# Substitutions in an antibody Fv against adenylate kinase isoenzyme 6

A lone arginine stands among the many aspartates and glutamates of this site on adenylate kinase isoenzyme 6. The binder facing it is an antibody Fv.

Target sequence: MKRPNILLTGTPGVGKSTLGKELSTRTGLSYVNVGELAQEGQLYDGYDEEYQCPILDEDRVVDELDEKMEEGGVIVDYHGCDLFPERWFHIVFVLRTDNTQLYTRLESRGYTGKKLHDNVQCEIFQTIYEEAMEAYREEIVHQLPNNTPEELEQNLEQITQWTEQWIKDHN

Starting design: VH: QVQLVQSGAEVKKPGASVKVSCKASGYIGYFYLIHWVRQAPGQGLEWMGYIIFRRGHTKYNEKFKGKATMTSDTSASTAYMELSSLRSDDTAVYYCARSKRTSRAMDYWGQGTTVTVSS VL: DIVMTQSPSTLSASVGDRVTITCKASQSIRLWLAWYQQKPGKAPKLLISDASKLQSGVPSRFSGSGSGTEFTLTISSLQPDDFATYFCQQIKTKPWTFGQGTKLEIK

Co-folded model of the target and the binder:
Amino acid sequence: MKRPNILLTGTPGVGKSTLGKELSTRTGLSYVNVGELAQEGQLYDGYDEEYQCPILDEDRVVDELDEKMEEGGVIVDYHGCDLFPERWFHIVFVLRTDNTQLYTRLESRGYTGKKLHDNVQCEIFQTIYEEAMEAYREEIVHQLPNNTPEELEQNLEQITQWTEQWIKDHN
Amino acid sequence: QVQLVQSGAEVKKPGASVKVSCKASGYIGYFYLIHWVRQAPGQGLEWMGYIIFRRGHTKYNEKFKGKATMTSDTSASTAYMELSSLRSDDTAVYYCARSKRTSRAMDYWGQGTTVTVSS
Amino acid sequence: DIVMTQSPSTLSASVGDRVTITCKASQSIRLWLAWYQQKPGKAPKLLISDASKLQSGVPSRFSGSGSGTEFTLTISSLQPDDFATYFCQQIKTKPWTFGQGTKLEIK
């Protein structure tokens, strides 16, 4: 049975992991968090002293996911979209959160200084959405607001319905 | 529409250095790689490495580490490759080429720069 | 390094012929394969990525197939403009190696 691949992307703090885990439960698709994958596999190439974090070895991340993505039925959670081949994804969702709410969420998670400012600025300028539109065919890229529990539920319902229809259309 | 224009042919003596430029006309966004590929006379193509144009991060074919240095100048829309300690077997045509990071396939190529190393 | 072996090294054909060029990888590269066309004195031109995805502007008579270790470039009805050298490249594992090339000549 063919199953779709979904990219969930957006600025840190927009709710990707909450949505992705619940979507996995509802659809049976396999949830993959790229940050967790990288940590488990030690998929790093250097260290960023400015942001105090390891630098992702992006080619190794792609190598780790390649077989699973070819099998299909995967939800990938990543704050970017610039390392994945276009053929992997049947649909891309860019989650969006109001600037003020995003600031509050990131601050409460311990973001400070330049890191906090840059992530909020990234969301203000729609950086991830523009990157997705550059990386993928525009017809598969969709923005979804994710500010409230009601919006989260609406997103879950919409994506679940899309997934069921996709499976019906390709089987 | 992207066009990559490379600097002109170079004739060098062994031990010298050469710096080849690759100027882009058109859009080179954050997710584009500039690759360097060499083709020795009568030979096939050899991937030398890439630079992430707007970030400056590089990945080299191990064979060319220490020989080639890749840089970019985003304000000039130009990528550079410098070859040091030239030897006669560095004689080749050197191409720059663009790819999206997501595809890795080189969709636009420069016209090539002939570097001749002779005593 | 992953060795990419093309066959044949030289191929003679006539306009209108169906032509097949094969590329074999020394280990699985799944779908991470590109095909390029190169004419004398010119830079290579991308024809196909992801083993089978035709580049925009490339005529539909070109097609690619295969996965894993064996890949095929097919020209369904050869045109005069198609006489060139063809290279495959694997882009899965660095260094991203090319095949040795296949020269397609007029018969």

Structures and affinity changes alike are computed rather than measured, and reflect how a structure prediction model rates each variant's interface. Each mutant is compared with the baseline, the best design so far. Residues are numbered sequentially along each chain.

## 1. Light-chain Trp32Arg

Light-chain Trp32, in CDR-L1, lies against target Val62, Asp66, Pro85 and Arg87 and hydrogen-bonds to Asp66. Arginine here is expected to reduce affinity greatly. No reliable complex is predicted, perhaps because arginine cannot cover the valine and proline as the flat indole does, and brings a like charge near Arg87.

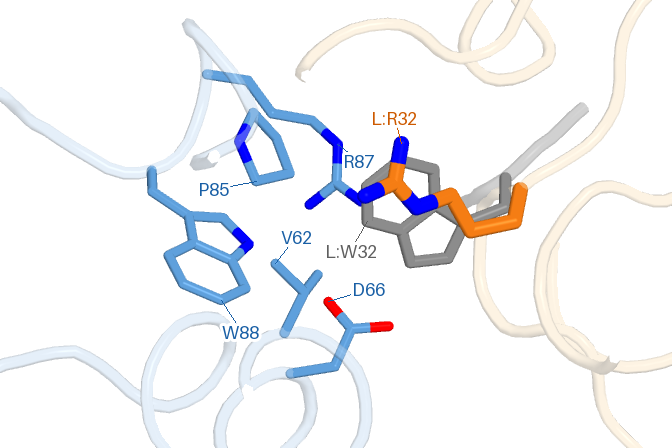
Light-chain Trp32Arg, with the old side chain gray, the new one orange, and target Val62, Asp66, Pro85 and Arg87 blue. Each close-up shows one of several predicted models, with close polar atoms joined by dashes; some don't hold up in repeat predictions, and the text doesn't count them.

## 2. Heavy-chain Arg55Tyr

In CDR-H2, heavy-chain Arg55 forms a salt bridge with target Asp82. Tyrosine is expected to leave affinity about the same, so the baseline stands. The ring finds no steady partner, but heavy-chain Thr102 gains a backbone hydrogen bond with Asp82, which may offset the loss.

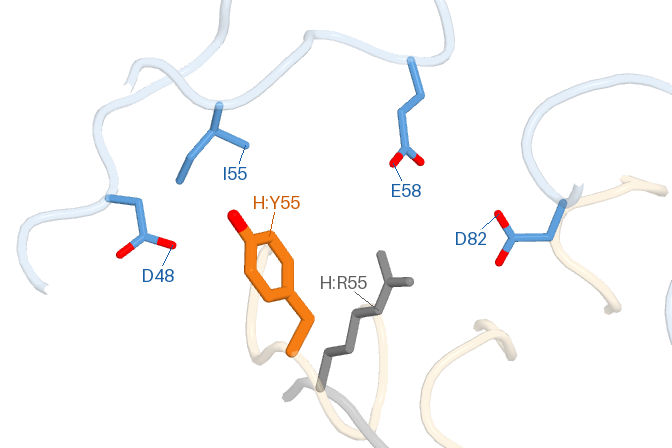
Heavy-chain Arg55Tyr beside target Asp48, Ile55, Glu58 and Asp82.

## 3. Heavy-chain Arg104Tyr

Heavy-chain Arg104, in CDR-H3, makes a salt bridge with target Asp59. This substitution is expected to reduce affinity sharply. The Fv can no longer be placed with confidence, suggesting that this acidic helix needs a positive partner.

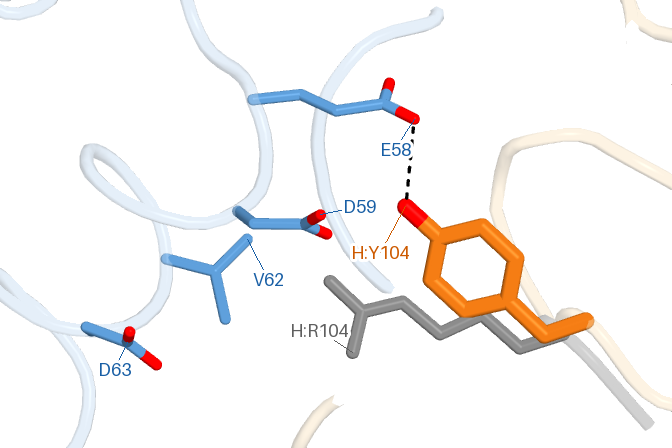
Heavy-chain Arg104Tyr with target Glu58, Asp59, Val62 and Asp63.

## 4. Light-chain Arg30Glu

Light-chain Arg30, in CDR-L1, rests against target Asp66, Glu67 and Glu70, forming a salt bridge with Asp66. A large reduction in affinity is expected from the charge reversal. The model finds no convincing binding mode, probably because the acidic cluster repels the new carboxylate.

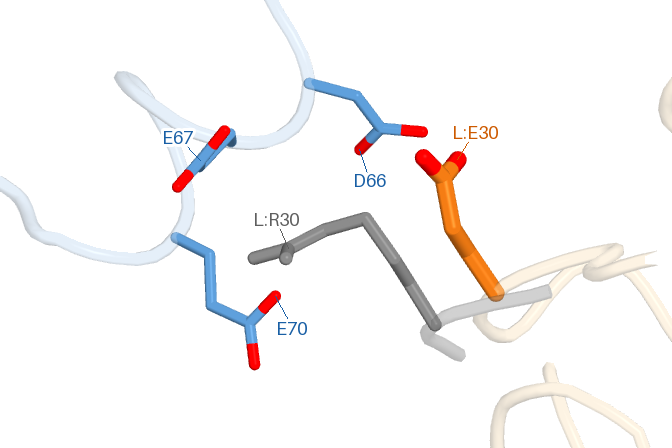
Light-chain Arg30Glu facing target Asp66, Glu67 and Glu70.

## 5. Light-chain Asp50Ser

From CDR-L2, light-chain Asp50 forms a salt bridge with target Arg87, the site's lone arginine. Serine is expected to reduce affinity severely. The mutant's placement is uncertain, but a short, neutral side chain presumably cannot replace the charge pairing.

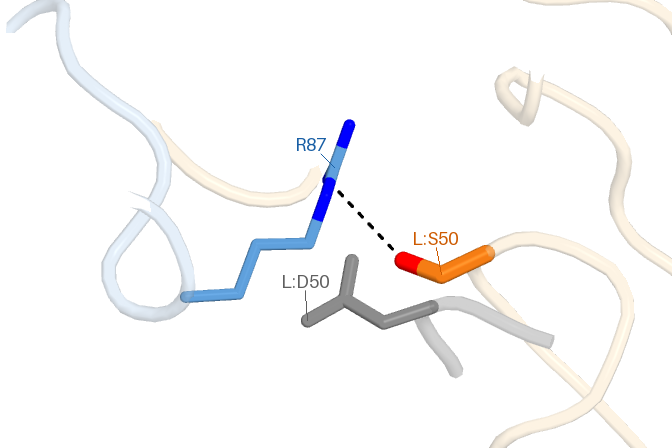
Light-chain Asp50Ser next to target Arg87.

## 6. Heavy-chain Arg104Ile

Isoleucine now replaces heavy-chain Arg104, the salt-bridge partner of target Asp59. It too is expected to reduce affinity greatly, and no trustworthy complex emerges. Since aromatic and aliphatic replacements fare alike, the missing charge is the likely cause.

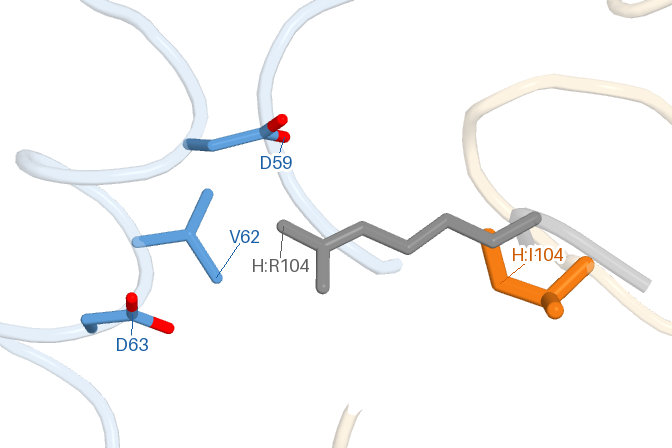
Heavy-chain Arg104Ile with target Asp59, Val62 and Asp63.

## 7. Light-chain Trp96Tyr

Light-chain Trp96, in CDR-L3, only grazes target Asp59. Tyrosine is expected to enhance affinity, and this mutant becomes the baseline. The new residue hydrogen-bonds to Asp59, probably because its hydroxyl is better placed than the indole nitrogen.

Nearby, light-chain Lys94 gains a salt bridge with target Glu58 and a backbone hydrogen bond to Asp59. Heavy-chain His57 settles against target Ile55, while light-chain Trp32 loses its packing with target Asp66.

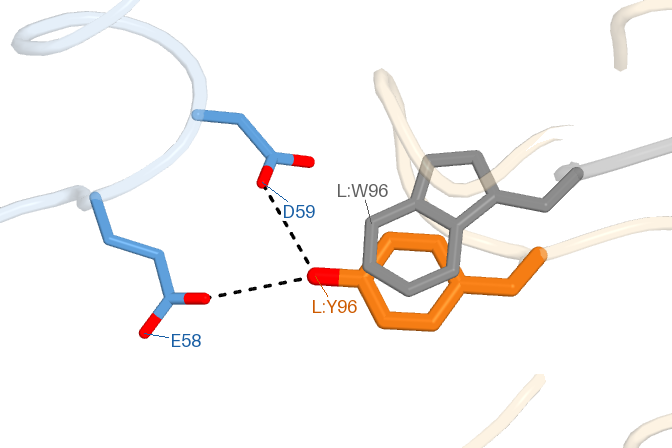
Light-chain Trp96Tyr beside target Glu58 and Asp59.

## 8. Heavy-chain Arg101Ala

In the new baseline, heavy-chain Arg101 of CDR-H3 forms salt bridges with target Glu58 and Asp82. Trimming it to alanine is expected to reduce affinity. Alanine merely brushes Asp82, apparently lacking the reach and charge to link these acids.

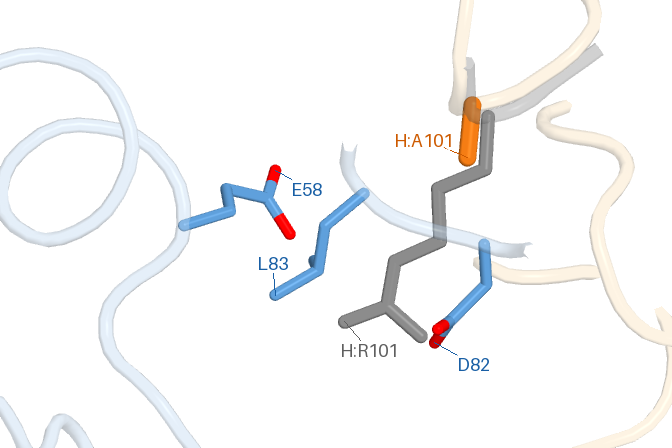
Heavy-chain Arg101Ala among target Glu58, Asp82 and Leu83.

## 9. Light-chain Arg30Ser

Light-chain Arg30 now lies along target Asp66 and Glu67 and pairs its charge with Asp66 and Glu70. Reduced affinity is expected with serine, which retains only a hydrogen bond to Glu70. The penalty is milder than with glutamate, plausibly because serine removes attraction without adding repulsion.

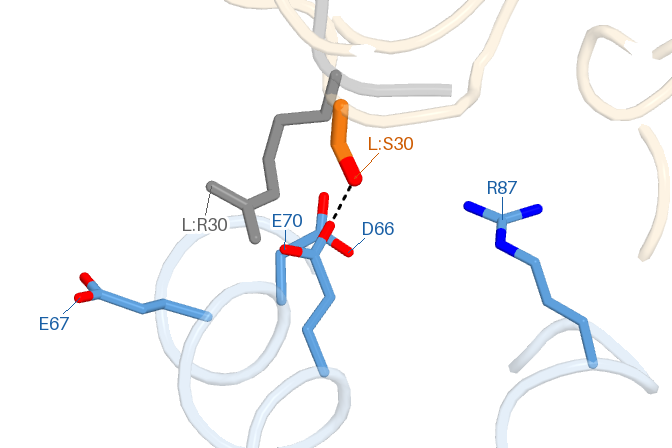
Light-chain Arg30Ser with target Asp66, Glu67, Glu70 and Arg87.

## 10. Heavy-chain Tyr30Lys

Heavy-chain Tyr30, in CDR-H1, makes only glancing contact with target Glu131. The substitution is expected to enhance affinity and is carried forward. Lysine forms a salt bridge with Glu131, so a flexible, positive side chain seems to suit this helical acid better than a ring.

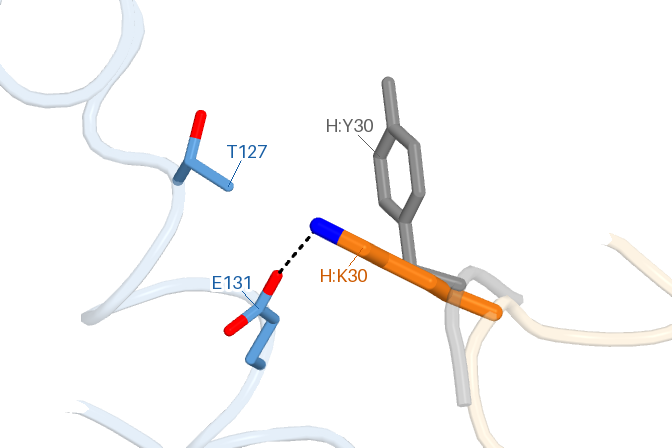
Heavy-chain Tyr30Lys near target Thr127 and Glu131.

## 11. Light-chain Tyr96Leu

Light-chain Tyr96 hydrogen-bonds to target Asp59. Exchanging it for leucine is expected to reduce affinity, so tyrosine stays. Leucine makes no lasting target contact, supporting the inference that this position benefits from a well-placed donor more than from hydrophobic bulk.

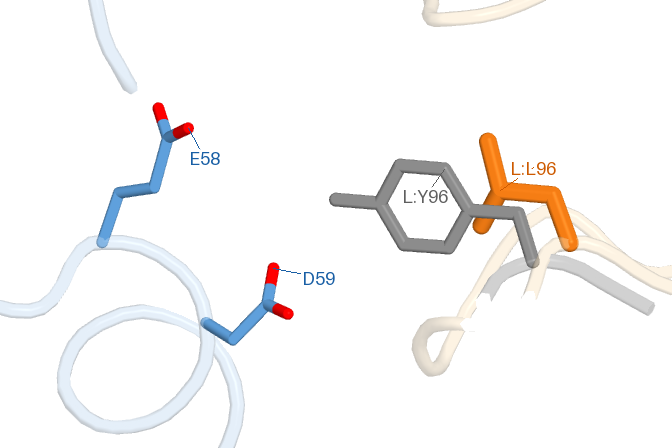
Light-chain Tyr96Leu beside target Glu58 and Asp59.

## 12. Light-chain Arg30His

In the current baseline, light-chain Arg30 touches target Asp66 and Glu67 and forms a salt bridge with Glu70. Histidine is expected to reduce affinity. It preserves the packing, but a hydrogen bond replaces the salt bridge. Because histidine is mostly neutral, this result, like those for serine and glutamate, suggests a preference for positive charge.

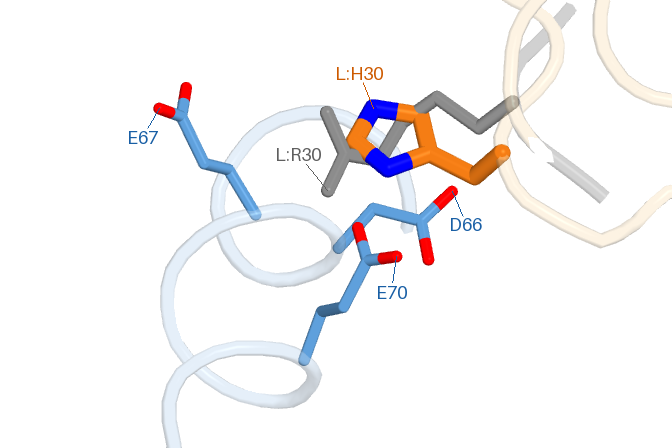
Light-chain Arg30His facing target Asp66, Glu67 and Glu70.

## 13. Heavy-chain Thr102Asn

Heavy-chain Thr102, in CDR-H3, sits against the target loop of Asp82, Leu83 and Phe84. Asparagine is expected to enhance affinity greatly and joins the baseline. It keeps that packing, hydrogen-bonds to the Phe84 backbone, and pairs its own backbone with that of Asp82. Its amide probably reaches main-chain groups that the shorter threonine cannot.

Changes elsewhere may contribute. Heavy-chain Arg101 and Arg104 gain hydrogen bonds to the backbones of target Leu56 and Glu58, respectively, and heavy-chain Lys59 packs against target Asp45.

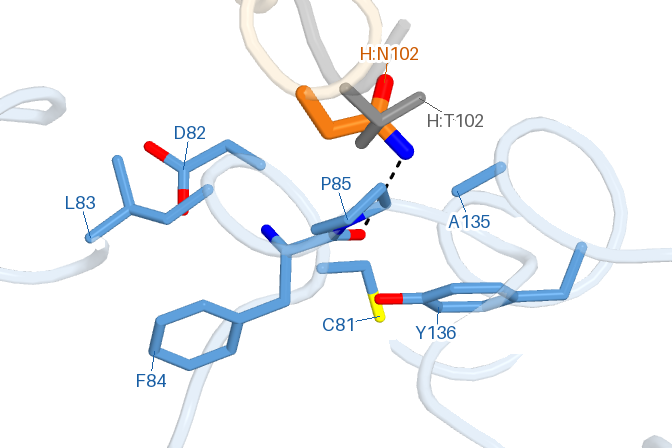
Heavy-chain Thr102Asn with target Cys81 through Pro85, Ala135 and Tyr136.

## 14. Light-chain Lys94Thr

Light-chain Lys94, in CDR-L3, forms salt bridges with target Glu58 and Asp59, and its backbone hydrogen-bonds to Asp59. With threonine, a steep reduction in affinity is expected, so lysine stays. Threonine keeps the backbone bond and adds a side-chain hydrogen bond to Asp59, but these apparently cannot replace the charge.

The losses extend to the other chain. Heavy-chain Tyr50 and Arg101 lose hydrogen bonds to target Glu58 and Leu56, respectively, and heavy-chain Lys59 loses its packing with target Asp45.

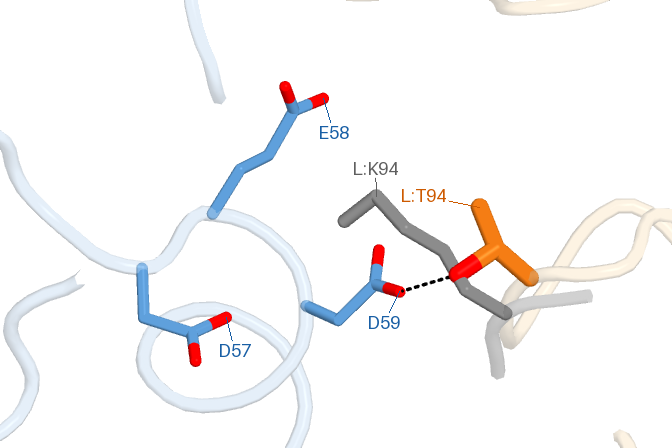
Light-chain Lys94Thr near target Asp57, Glu58 and Asp59.

## What the target wants from a binder

The best design combines light-chain Trp96Tyr + heavy-chain Tyr30Lys + heavy-chain Thr102Asn. Together these are expected to enhance affinity greatly over the start, and the interface is predicted with confidence.

Final design: VH: QVQLVQSGAEVKKPGASVKVSCKASGYIGKFYLIHWVRQAPGQGLEWMGYIIFRRGHTKYNEKFKGKATMTSDTSASTAYMELSSLRSDDTAVYYCARSKRNSRAMDYWGQGTTVTVSS VL: DIVMTQSPSTLSASVGDRVTITCKASQSIRLWLAWYQQKPGKAPKLLISDASKLQSGVPSRFSGSGSGTEFTLTISSLQPDDFATYFCQQIKTKPYTFGQGTKLEIK

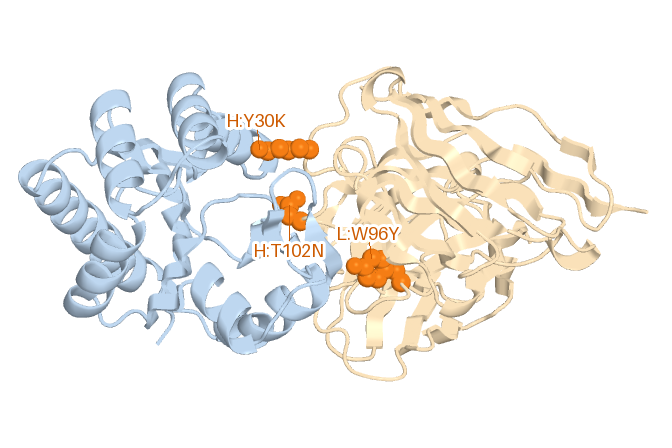
The final complex, with the target pale blue, the binder pale orange, and side chains that differ from the start as orange spheres.

The predictions favor long, positive side chains facing the target's acids. Heavy-chain Arg101 and Arg104 and light-chain Lys94 engage the patch around target Glu58 and Asp59, light-chain Arg30 meets target Glu70, and heavy-chain Lys30 meets target Glu131. Not every charge matters equally, since heavy-chain position 55 tolerates tyrosine.

Around target Arg87, the preference is for an acid at light-chain position 50 and tryptophan at light-chain position 32. Well-placed polar groups complete the interface, with light-chain Tyr96 bonding to target Asp59 and heavy-chain Asn102 to the backbone of the target's Asp82–Phe84 loop.

The predictions disfavor neutralizing the key salt bridges, setting like charges face to face, and putting a nonpolar side chain where a hydrogen bond is within reach.